The target is a bacterial protein containing a Tn5 transposase dimerisation domain. Its sequence is: MAIDIVIAWQIFHLTKLGREVPDVPCTVFFEEAEWKALVSYKTQSPILTEQAPSLHEAIHMVASLGGSLGRSGDGVPGTKSMRVGLQCLEDITAMWKIMKSDSISNNPLILS

The site is a largely helical surface, with aromatic and aliphatic side chains bordered by charged ones. We approach it with a 64-residue, two-helix minibinder: MKEKIKEIIKLAGEFMEEIMKEYKKVRELPSKDEEERVKAAKKLHKNSNKKARRLFEEIEEILD

Modelled complex:
Amino acid sequence: MAIDIVIAWQIFHLTKLGREVPDVPCTVFFEEAEWKALVSYKTQSPILTEQAPSLHEAIHMVASLGGSLGRSGDGVPGTKSMRVGLQCLEDITAMWKIMKSDSISNNPLILS
Amino acid sequence: MKEKIKEIIKLAGEFMEEIMKEYKKVRELPSKDEEERVKAAKKLHKNSNKKARRLFEEIEEILD
């Protein structure tokens, strides 16, 4: 299967959903590992809040991974930024799962 | 070749029409209750991904 068509669907669906219900928790779209990996990477910290970001916040975090400047008040990130960001998130999430499932040296900074 | 591409475009168009109706339903929900909106968004997400998966499988079969 062409990976580009799956990613194109995810960009369209995520963006559209974010317009319709921007204030719901991002967990309506993102799995636990995905949004935790996203937040941990963006904050450069293994320390996570208990609350998932909103869908709006998560979308802008994803766009930031793809090179968006995160302009305030613009609303919708560009398709290229979302494409690159979602691909990057997939890799970050895979690394997050490995670190959580392996005997990582029990970093004392990890909270939640 | 050209027949396969024409069939794929038709399937994608039908898919897009169906999911756009689903987004409209969520946008036009009369309730502003957060729990109702979250429930509708989760249902939309599940249903639309299921339809997308079926579309992608059909495209693979056409191209096979």
């Amino acid at each position: 299967m062409a990976i580009d068509i799956v990613i194109a669907w995810q960009i369209f669906h995520l963006t559209k959903l974010g317009r319709e219900v921007p204030d719901v928790p991002c967990t309506v779209f993102f799995e636990e590992a995905e949004w935790k990996a996203l937040v941990s990477y963006k904050t450069q910290s293994p320390i996570l809040t208990e609350q998932a970001p909103s869908l709006h916040e998560a979308i802008h975090m994803v766009a930031s991974l793809g090179g968006s400047l995160g302009r305030s008040g613009d609303g919708v990130p560009g398709t290229k930024s979302m494409r690159v960001g979602l691909q990057c998130l997939e890799d970050i999430t895979a690394m997050w799962k490995i670190m959580k499932s392996d005997s990582i040296s029990n970093n004392p900074l990890i909270l939640s | 070749m050209k027949e396969k591409i024409k069939e794929i475009i038709k399937l994608a168009g039908e898919f897009m029409e169906e999911i756009m109706k689903e987004y409209k339903k969520v946008r036009e929900l009369p309730s502003k209750d957060e729990e109702e909106r979250v429930k509708a968004a989760k249902k939309l997400h599940k249903n639309s991904n299921k339809k997308a998966r079926r579309l992608f499988e059909e495209i693979e079969e056409i191209l096979d």

The binder's first helix lies against target Trp9, Phe12, His13, Lys16, Leu17 and Glu20. Its second runs from target Asp23 and Val24, past Val28 and Phe29, to Trp9, Val6 and Ile5. All structures and binding effects here, however believable, are computed rather than measured. Each step mutates the current lead, initially this starting design.

True or false: I19L, changing a first-helix isoleucine that rests on target Trp9 and Phe12, would outperform the current lead? False, it is predicted to underperform. Leucine only grazes Trp9, and although binder Met20 picks up Phe12, the second helix loses a contact with target Leu17 and a hydrogen bond to Trp9. The two side chains are the same size, so branching probably matters here.

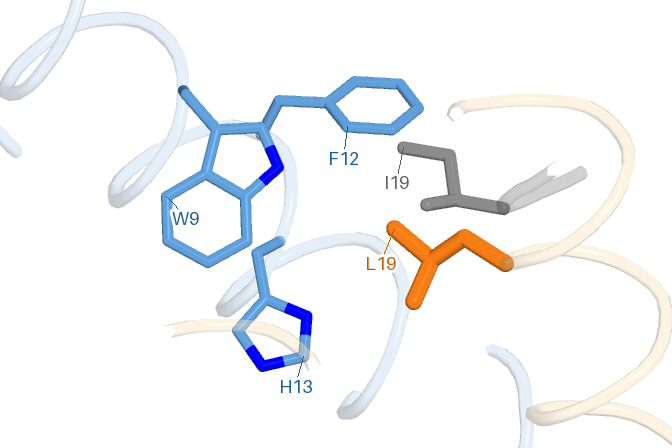
I19L beside target Trp9, Phe12 and His13, with the old side chain gray, the new one orange and target residues blue. Dashes in these pictures mark polar contacts in a single prediction; the discussion ignores those that don't recur across predictions.

Binder Ala41, in the second helix, sits against target Val28. Would swapping in A41L improve our hit? No, the prediction is a large setback. The model cannot place the binder reliably, which suggests there is too little room for leucine.

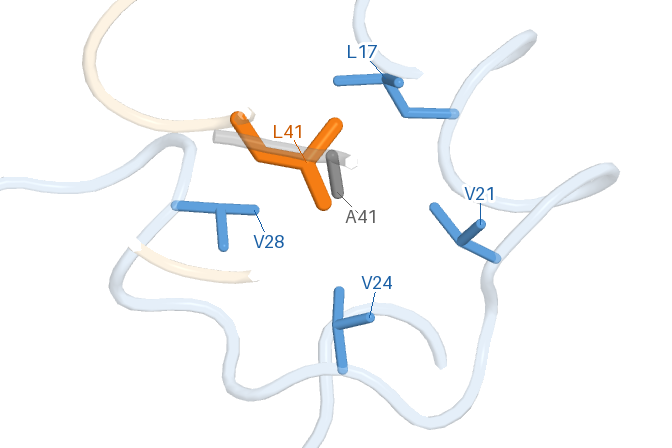
A41L with target Leu17, Val21, Val24 and Val28.

Binder Tyr23 touches target Phe12, His13, Lys16 and Leu17, Ala41 meets Val28, and Ser48 meets Trp9. Tyr23 and Ser48 also hydrogen-bond to His13, while binder Glu60 has no lasting partner. In the model, does Y23V+A41M+S48A+E60N tighten or loosen the complex? It loosens it greatly, leaving no dependable binding arrangement. Losing the ring, removing two hydroxyls and crowding position 41 are all plausible causes.

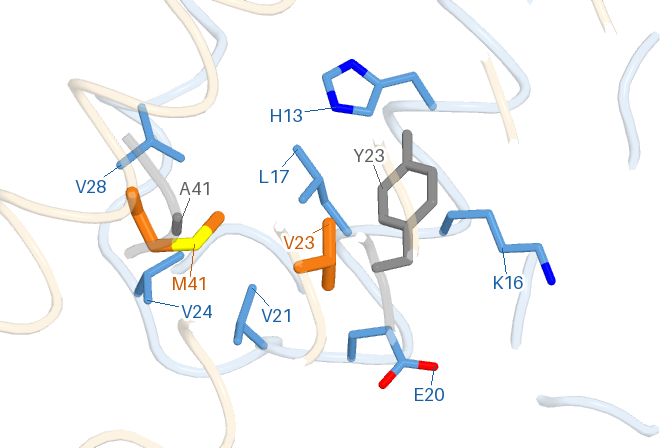
Y23V and A41M among target His13, Lys16, Leu17, Glu20, Val21, Val24 and Val28.

Ser31 lies in the binder's connecting loop, without steady target contact. Is it true that S31K would outperform the current lead? Yes, it is predicted to bind better, and the mutation is carried forward. Lysine finds no steady partner either, and binder Leu44 loses touch with target Leu17, so the contacts don't explain the gain. Longer-range attraction to target Asp23 is one possibility.

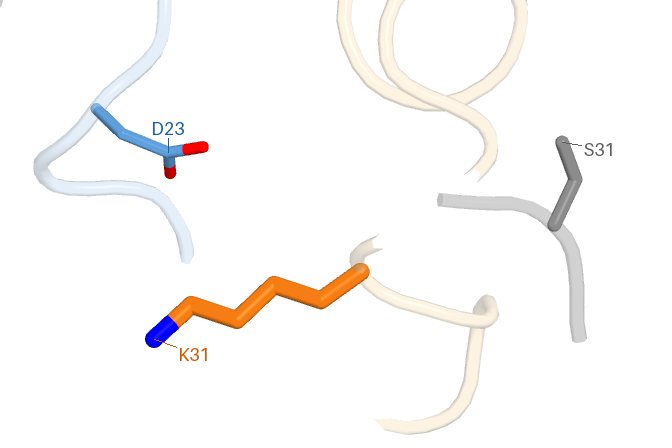
S31K near target Asp23, with the old binder overlaid on the new pose.

Would M20I, replacing a first-helix methionine that leans on target Lys16, improve our hit? No, it is a predicted setback. Isoleucine keeps no regular contact with the target, probably because its shorter, branched side chain lacks methionine's reach.

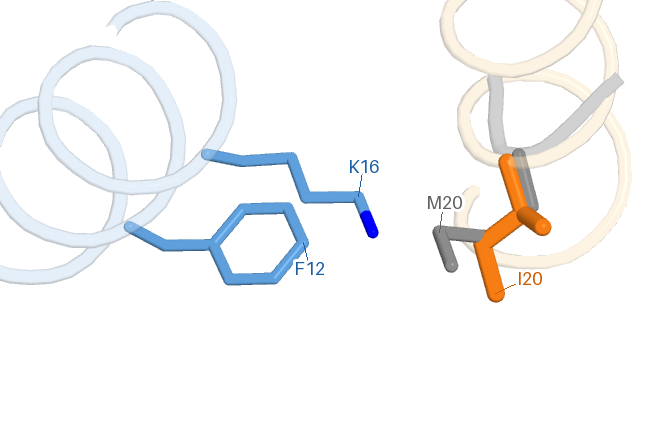
M20I beside target Phe12 and Lys16.

Binder Leu11 sits in the first helix, off the interface. Does L11E tighten or loosen the modelled complex? It loosens it. Glutamate also stays clear of the target, so the contacts offer no explanation, though a charge here might disturb the binder's own packing.

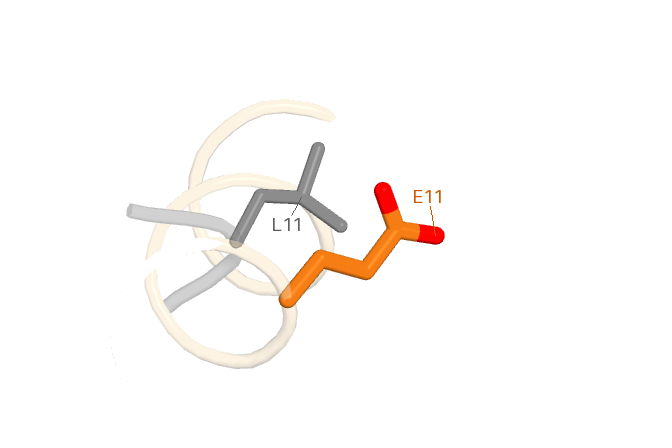
L11E, with no target residue close enough to be drawn.

True or false: M20Q, at the binder methionine that touches target Lys16, would beat the current lead? False, predicted binding is weaker. Glutamine only brushes target Phe12 and Lys16, and binder Ile19 loses its contact with Trp9. A polar amide may be a poorer partner than methionine for the hydrocarbon stretch of a lysine.

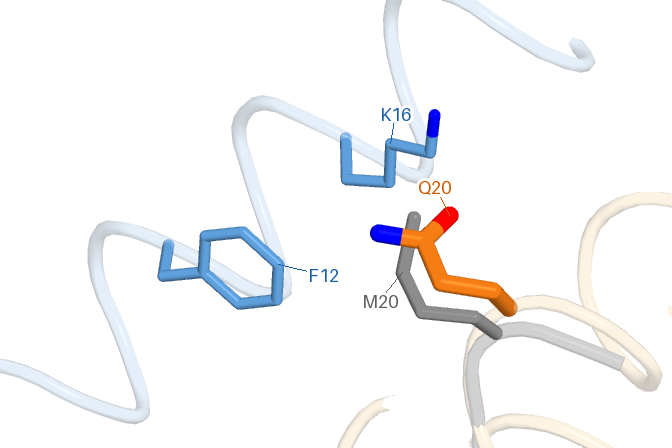
M20Q beside target Phe12 and Lys16.

Binder Ser48, midway along the second helix, is tucked against target Trp9. Would trading the current lead for S48K be an improvement? No, it is a major setback in the model, and no convincing complex emerges. A long, charged side chain probably cannot fit beside the target's Trp9 and His13 rings.

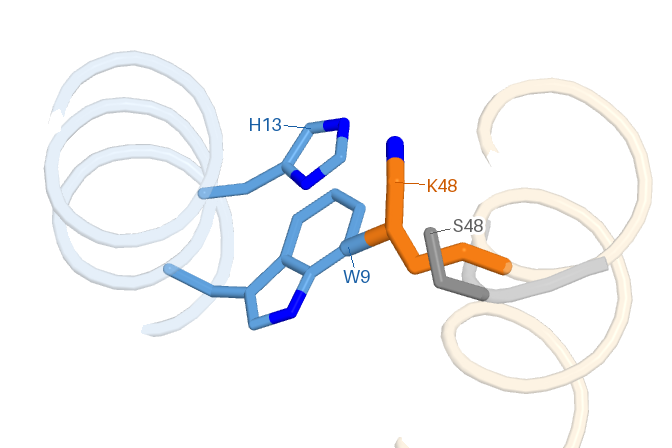
S48K with target Trp9 and His13.

Binder Tyr23 spans target Phe12, Lys16 and Leu17 and hydrogen-bonds to His13, while binder Arg37 forms a salt bridge with Asp23. Does Y23H+R37M tighten or loosen the computed complex? It loosens it sharply, and the binder's placement becomes uncertain. Histidine lacks tyrosine's reach and methionine cannot form a salt bridge, so either or both could be responsible.

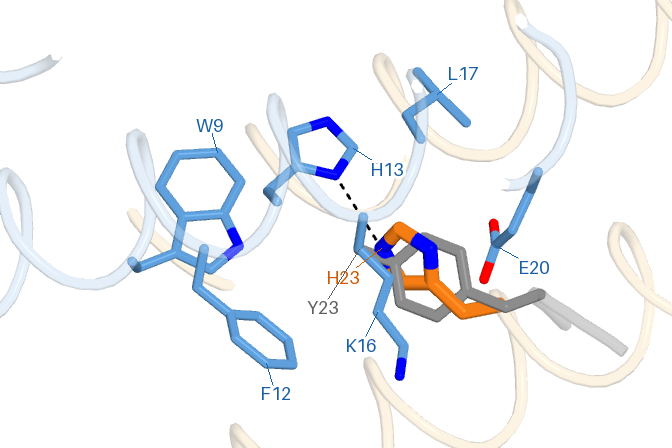
Y23H among target Trp9, Phe12, His13, Lys16, Leu17 and Glu20.

Arg27, near the end of the binder's first helix, lies against target Glu20 in a salt bridge, while Leu29 in the binder's loop has no steady partner. Is it true that R27G+L29I would outperform the current lead? Yes, the prediction improves, and both mutations stay. Gly27 just skims target Glu20 and Val21, Ile29 remains off the interface, and binder Arg37 gains a contact with Val21. Removing bulk may let this end settle well enough to outweigh the lost salt bridge, though neither mutation is tested alone.

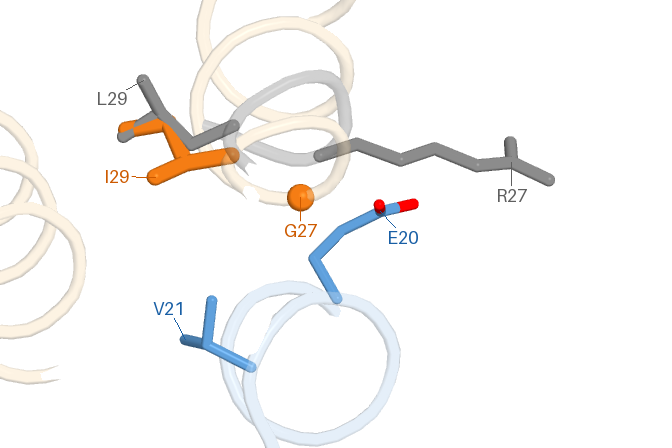
R27G+L29I near target Glu20 and Val21.

Binder Met16 touches target Phe12, and His45 hydrogen-bonds to target His13 while resting on Val28 and Phe29. Binder Phe56 covers target Ile5, Val6 and Trp9, and binder Ile59 has no regular contact. Would M16W+H45I+F56L+I59L improve our hit? No, predicted binding falls steeply. Trp16 keeps Phe12 and Leu59 stays uninvolved. Ile45 keeps its hydrophobic partners and adds target Leu17 but cannot hydrogen-bond, and Leu56 retains only Ile5. Binder Ser48 and Asn49 now bond to His13, apparently without making up the difference. The losses at 45 and 56 are reasonable suspects.

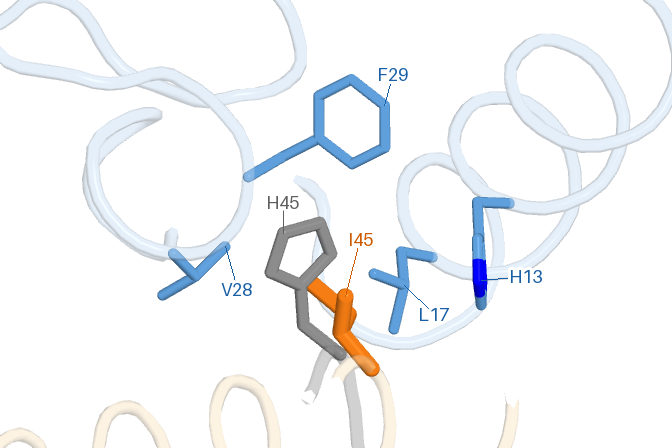
H45I with target His13, Leu17, Val28 and Phe29.

Binder Val26 and Lys31 lightly touch target Val21 and Asp23, respectively. Binder Asn49 hydrogen-bonds to target Trp9, and Phe56 lies over Ile5, Val6 and Trp9. Does V26A+K31P+N49R+F56Y tighten or loosen the modelled complex? It loosens it considerably. Ala26 still grazes Val21, Pro31 leaves Asp23, and Arg49 rests on Trp9 without the hydrogen bond. Tyr56 shifts to target Ala2, Ile3 and Val6. Binder Leu44 regains target Leu17, but Tyr23 loses target Phe12. A poorer fit around Trp9 may contribute, though the four effects cannot be separated.

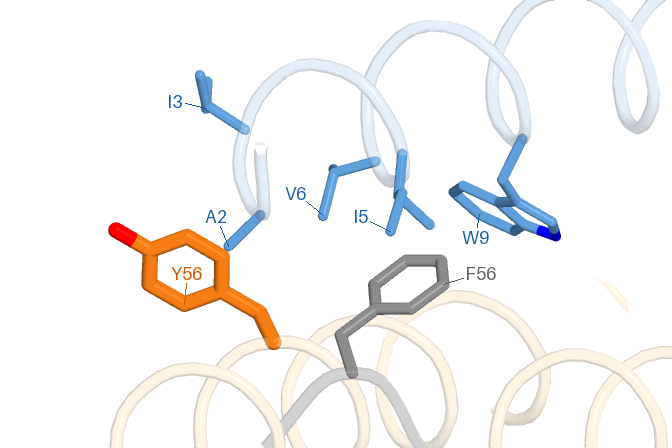
F56Y with target Ala2, Ile3, Ile5, Val6 and Trp9.

True or false: G27N, at the binder glycine that skims target Glu20 and Val21, would outperform the current lead? False, it is expected to bind less well. Asparagine touches Glu20 and hydrogen-bonds to it, but binder Arg37 loses Val21. That contact is also missing with arginine at 27, so a side chain here may cost more in neighbouring packing than its polar bond returns.

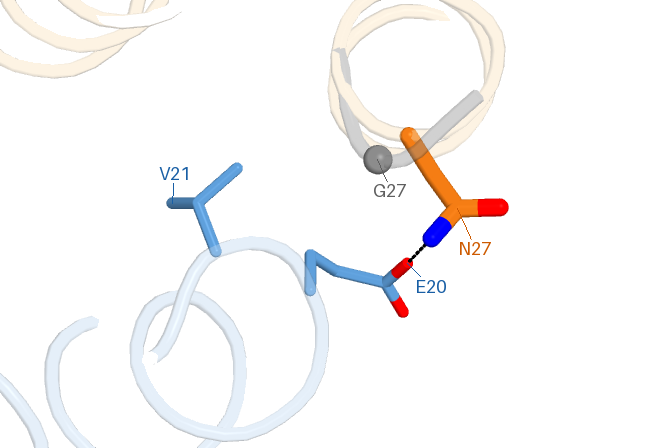
G27N beside target Glu20 and Val21.

Binder Lys4 has no steady target partner, Met20 leans on target Lys16, and Asn49 and Ala52 meet target Trp9 through a hydrogen bond and packing, respectively. Would switching to K4E+M20N+N49T+A52G improve our hit? No, the model sees a lateral change, and the current lead stays. Asn20 hydrogen-bonds to Lys16, Glu4 and Thr49 make no lasting contact, and Gly52 only brushes target Val6 and Trp9. Binder Phe56 loses target Ile5 and Trp9, while binder Met16 gains Trp9, Ile19 gains target Phe12, and Ser48 trades its Trp9 packing for a backbone hydrogen bond. Gains and losses seem to cancel, so a polar residue at 20 may be tolerable when it bonds to Lys16.

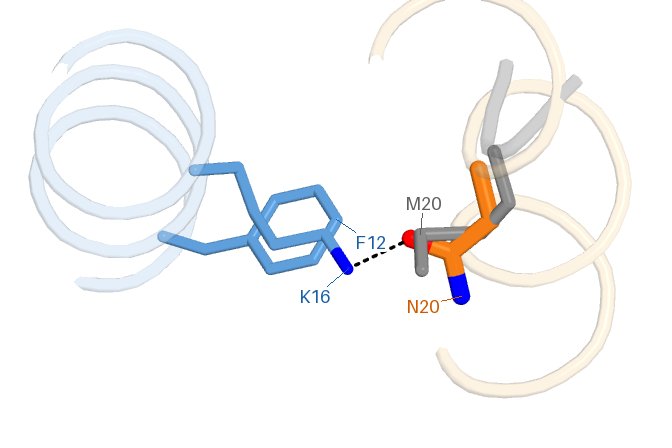
M20N beside target Phe12 and Lys16.

Binder Met16 rests on target Phe12, and Gly27 is just within reach of target Glu20 and Val21. Does M16I+G27M tighten or loosen the computed complex? It loosens it severely, with no trustworthy placement for the binder. Bulk at 27 is again a suspect, but a branched residue at 16 could also fit poorly.

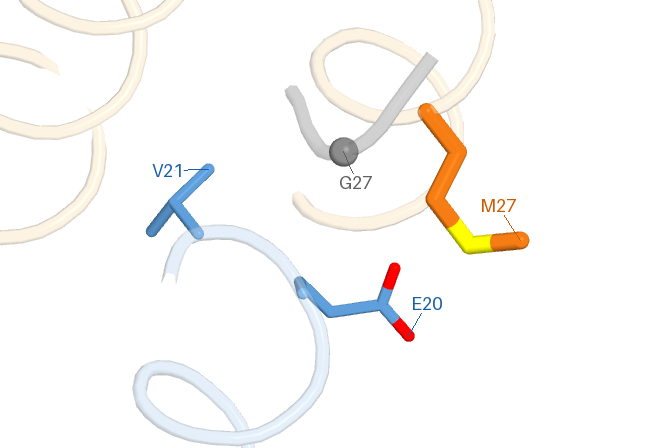
G27M near target Glu20 and Val21.

Binder Ile5 and Glu22 in the first helix, Glu34 in the second and Asp64 at the tail all lack steady target contacts. Is it true that I5L+E22D+E34M+D64Q would outperform the current lead? Yes, predicted binding improves, and all four are kept. Only Met34 engages the target, lying against Asp23 and Val24. Replacing a negative charge near Asp23 with a flexible hydrophobic chain is a plausible reason, though the other mutations may contribute.

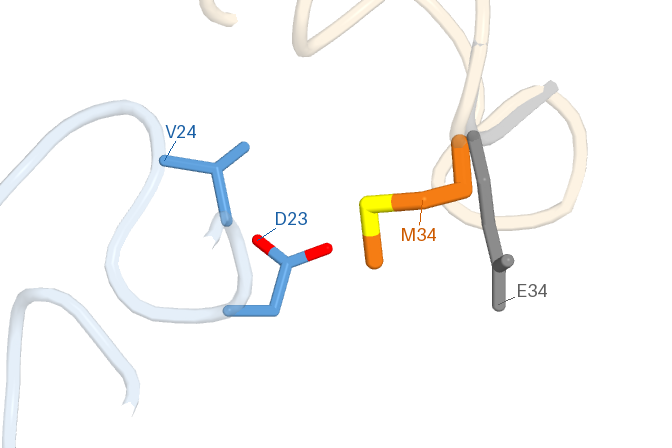
E34M with target Asp23 and Val24.

The best design overall carries I5L+E22D+R27G+L29I+S31K+E34M+D64Q and is predicted to bind far better than the start, with a confidently modelled interface: MKEKLKEIIKLAGEFMEEIMKDYKKVGEIPKKDMEERVKAAKKLHKNSNKKARRLFEEIEEILQ

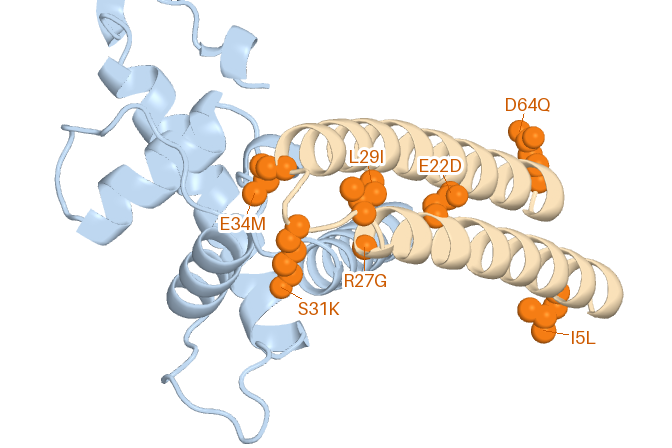
The whole final complex, with the target pale blue, the binder pale orange and side chains that differ from the start as orange spheres.

For this target, the predictions favor a close-fitting core around its Trp9, Phe12 and His13. Binder Phe15, Met16, Ile19 and Phe56 supply hydrophobic cover, Tyr23 and His45 combine ring packing with hydrogen bonds to His13, and Asn49 bonds to Trp9. Many of these are changed only in groups, and Phe15 not at all, so their individual worth is uncertain. Single mutations give clearer support for isoleucine at binder position 19, methionine at 20 against target Lys16, small residues at 41 and 48, and leucine over glutamate at 11.

Beside the target's loop from Val21 to Val24, the predictions favor a binder with glycine at 27, lysine at 31, Arg37 paired with Asp23, and hydrophobic side chains at 38 and probably 34. They argue against bulk at 27, 41 or 48, against shrinking the rings at 23 and 56, and against buying a new hydrogen bond at the expense of nearby packing.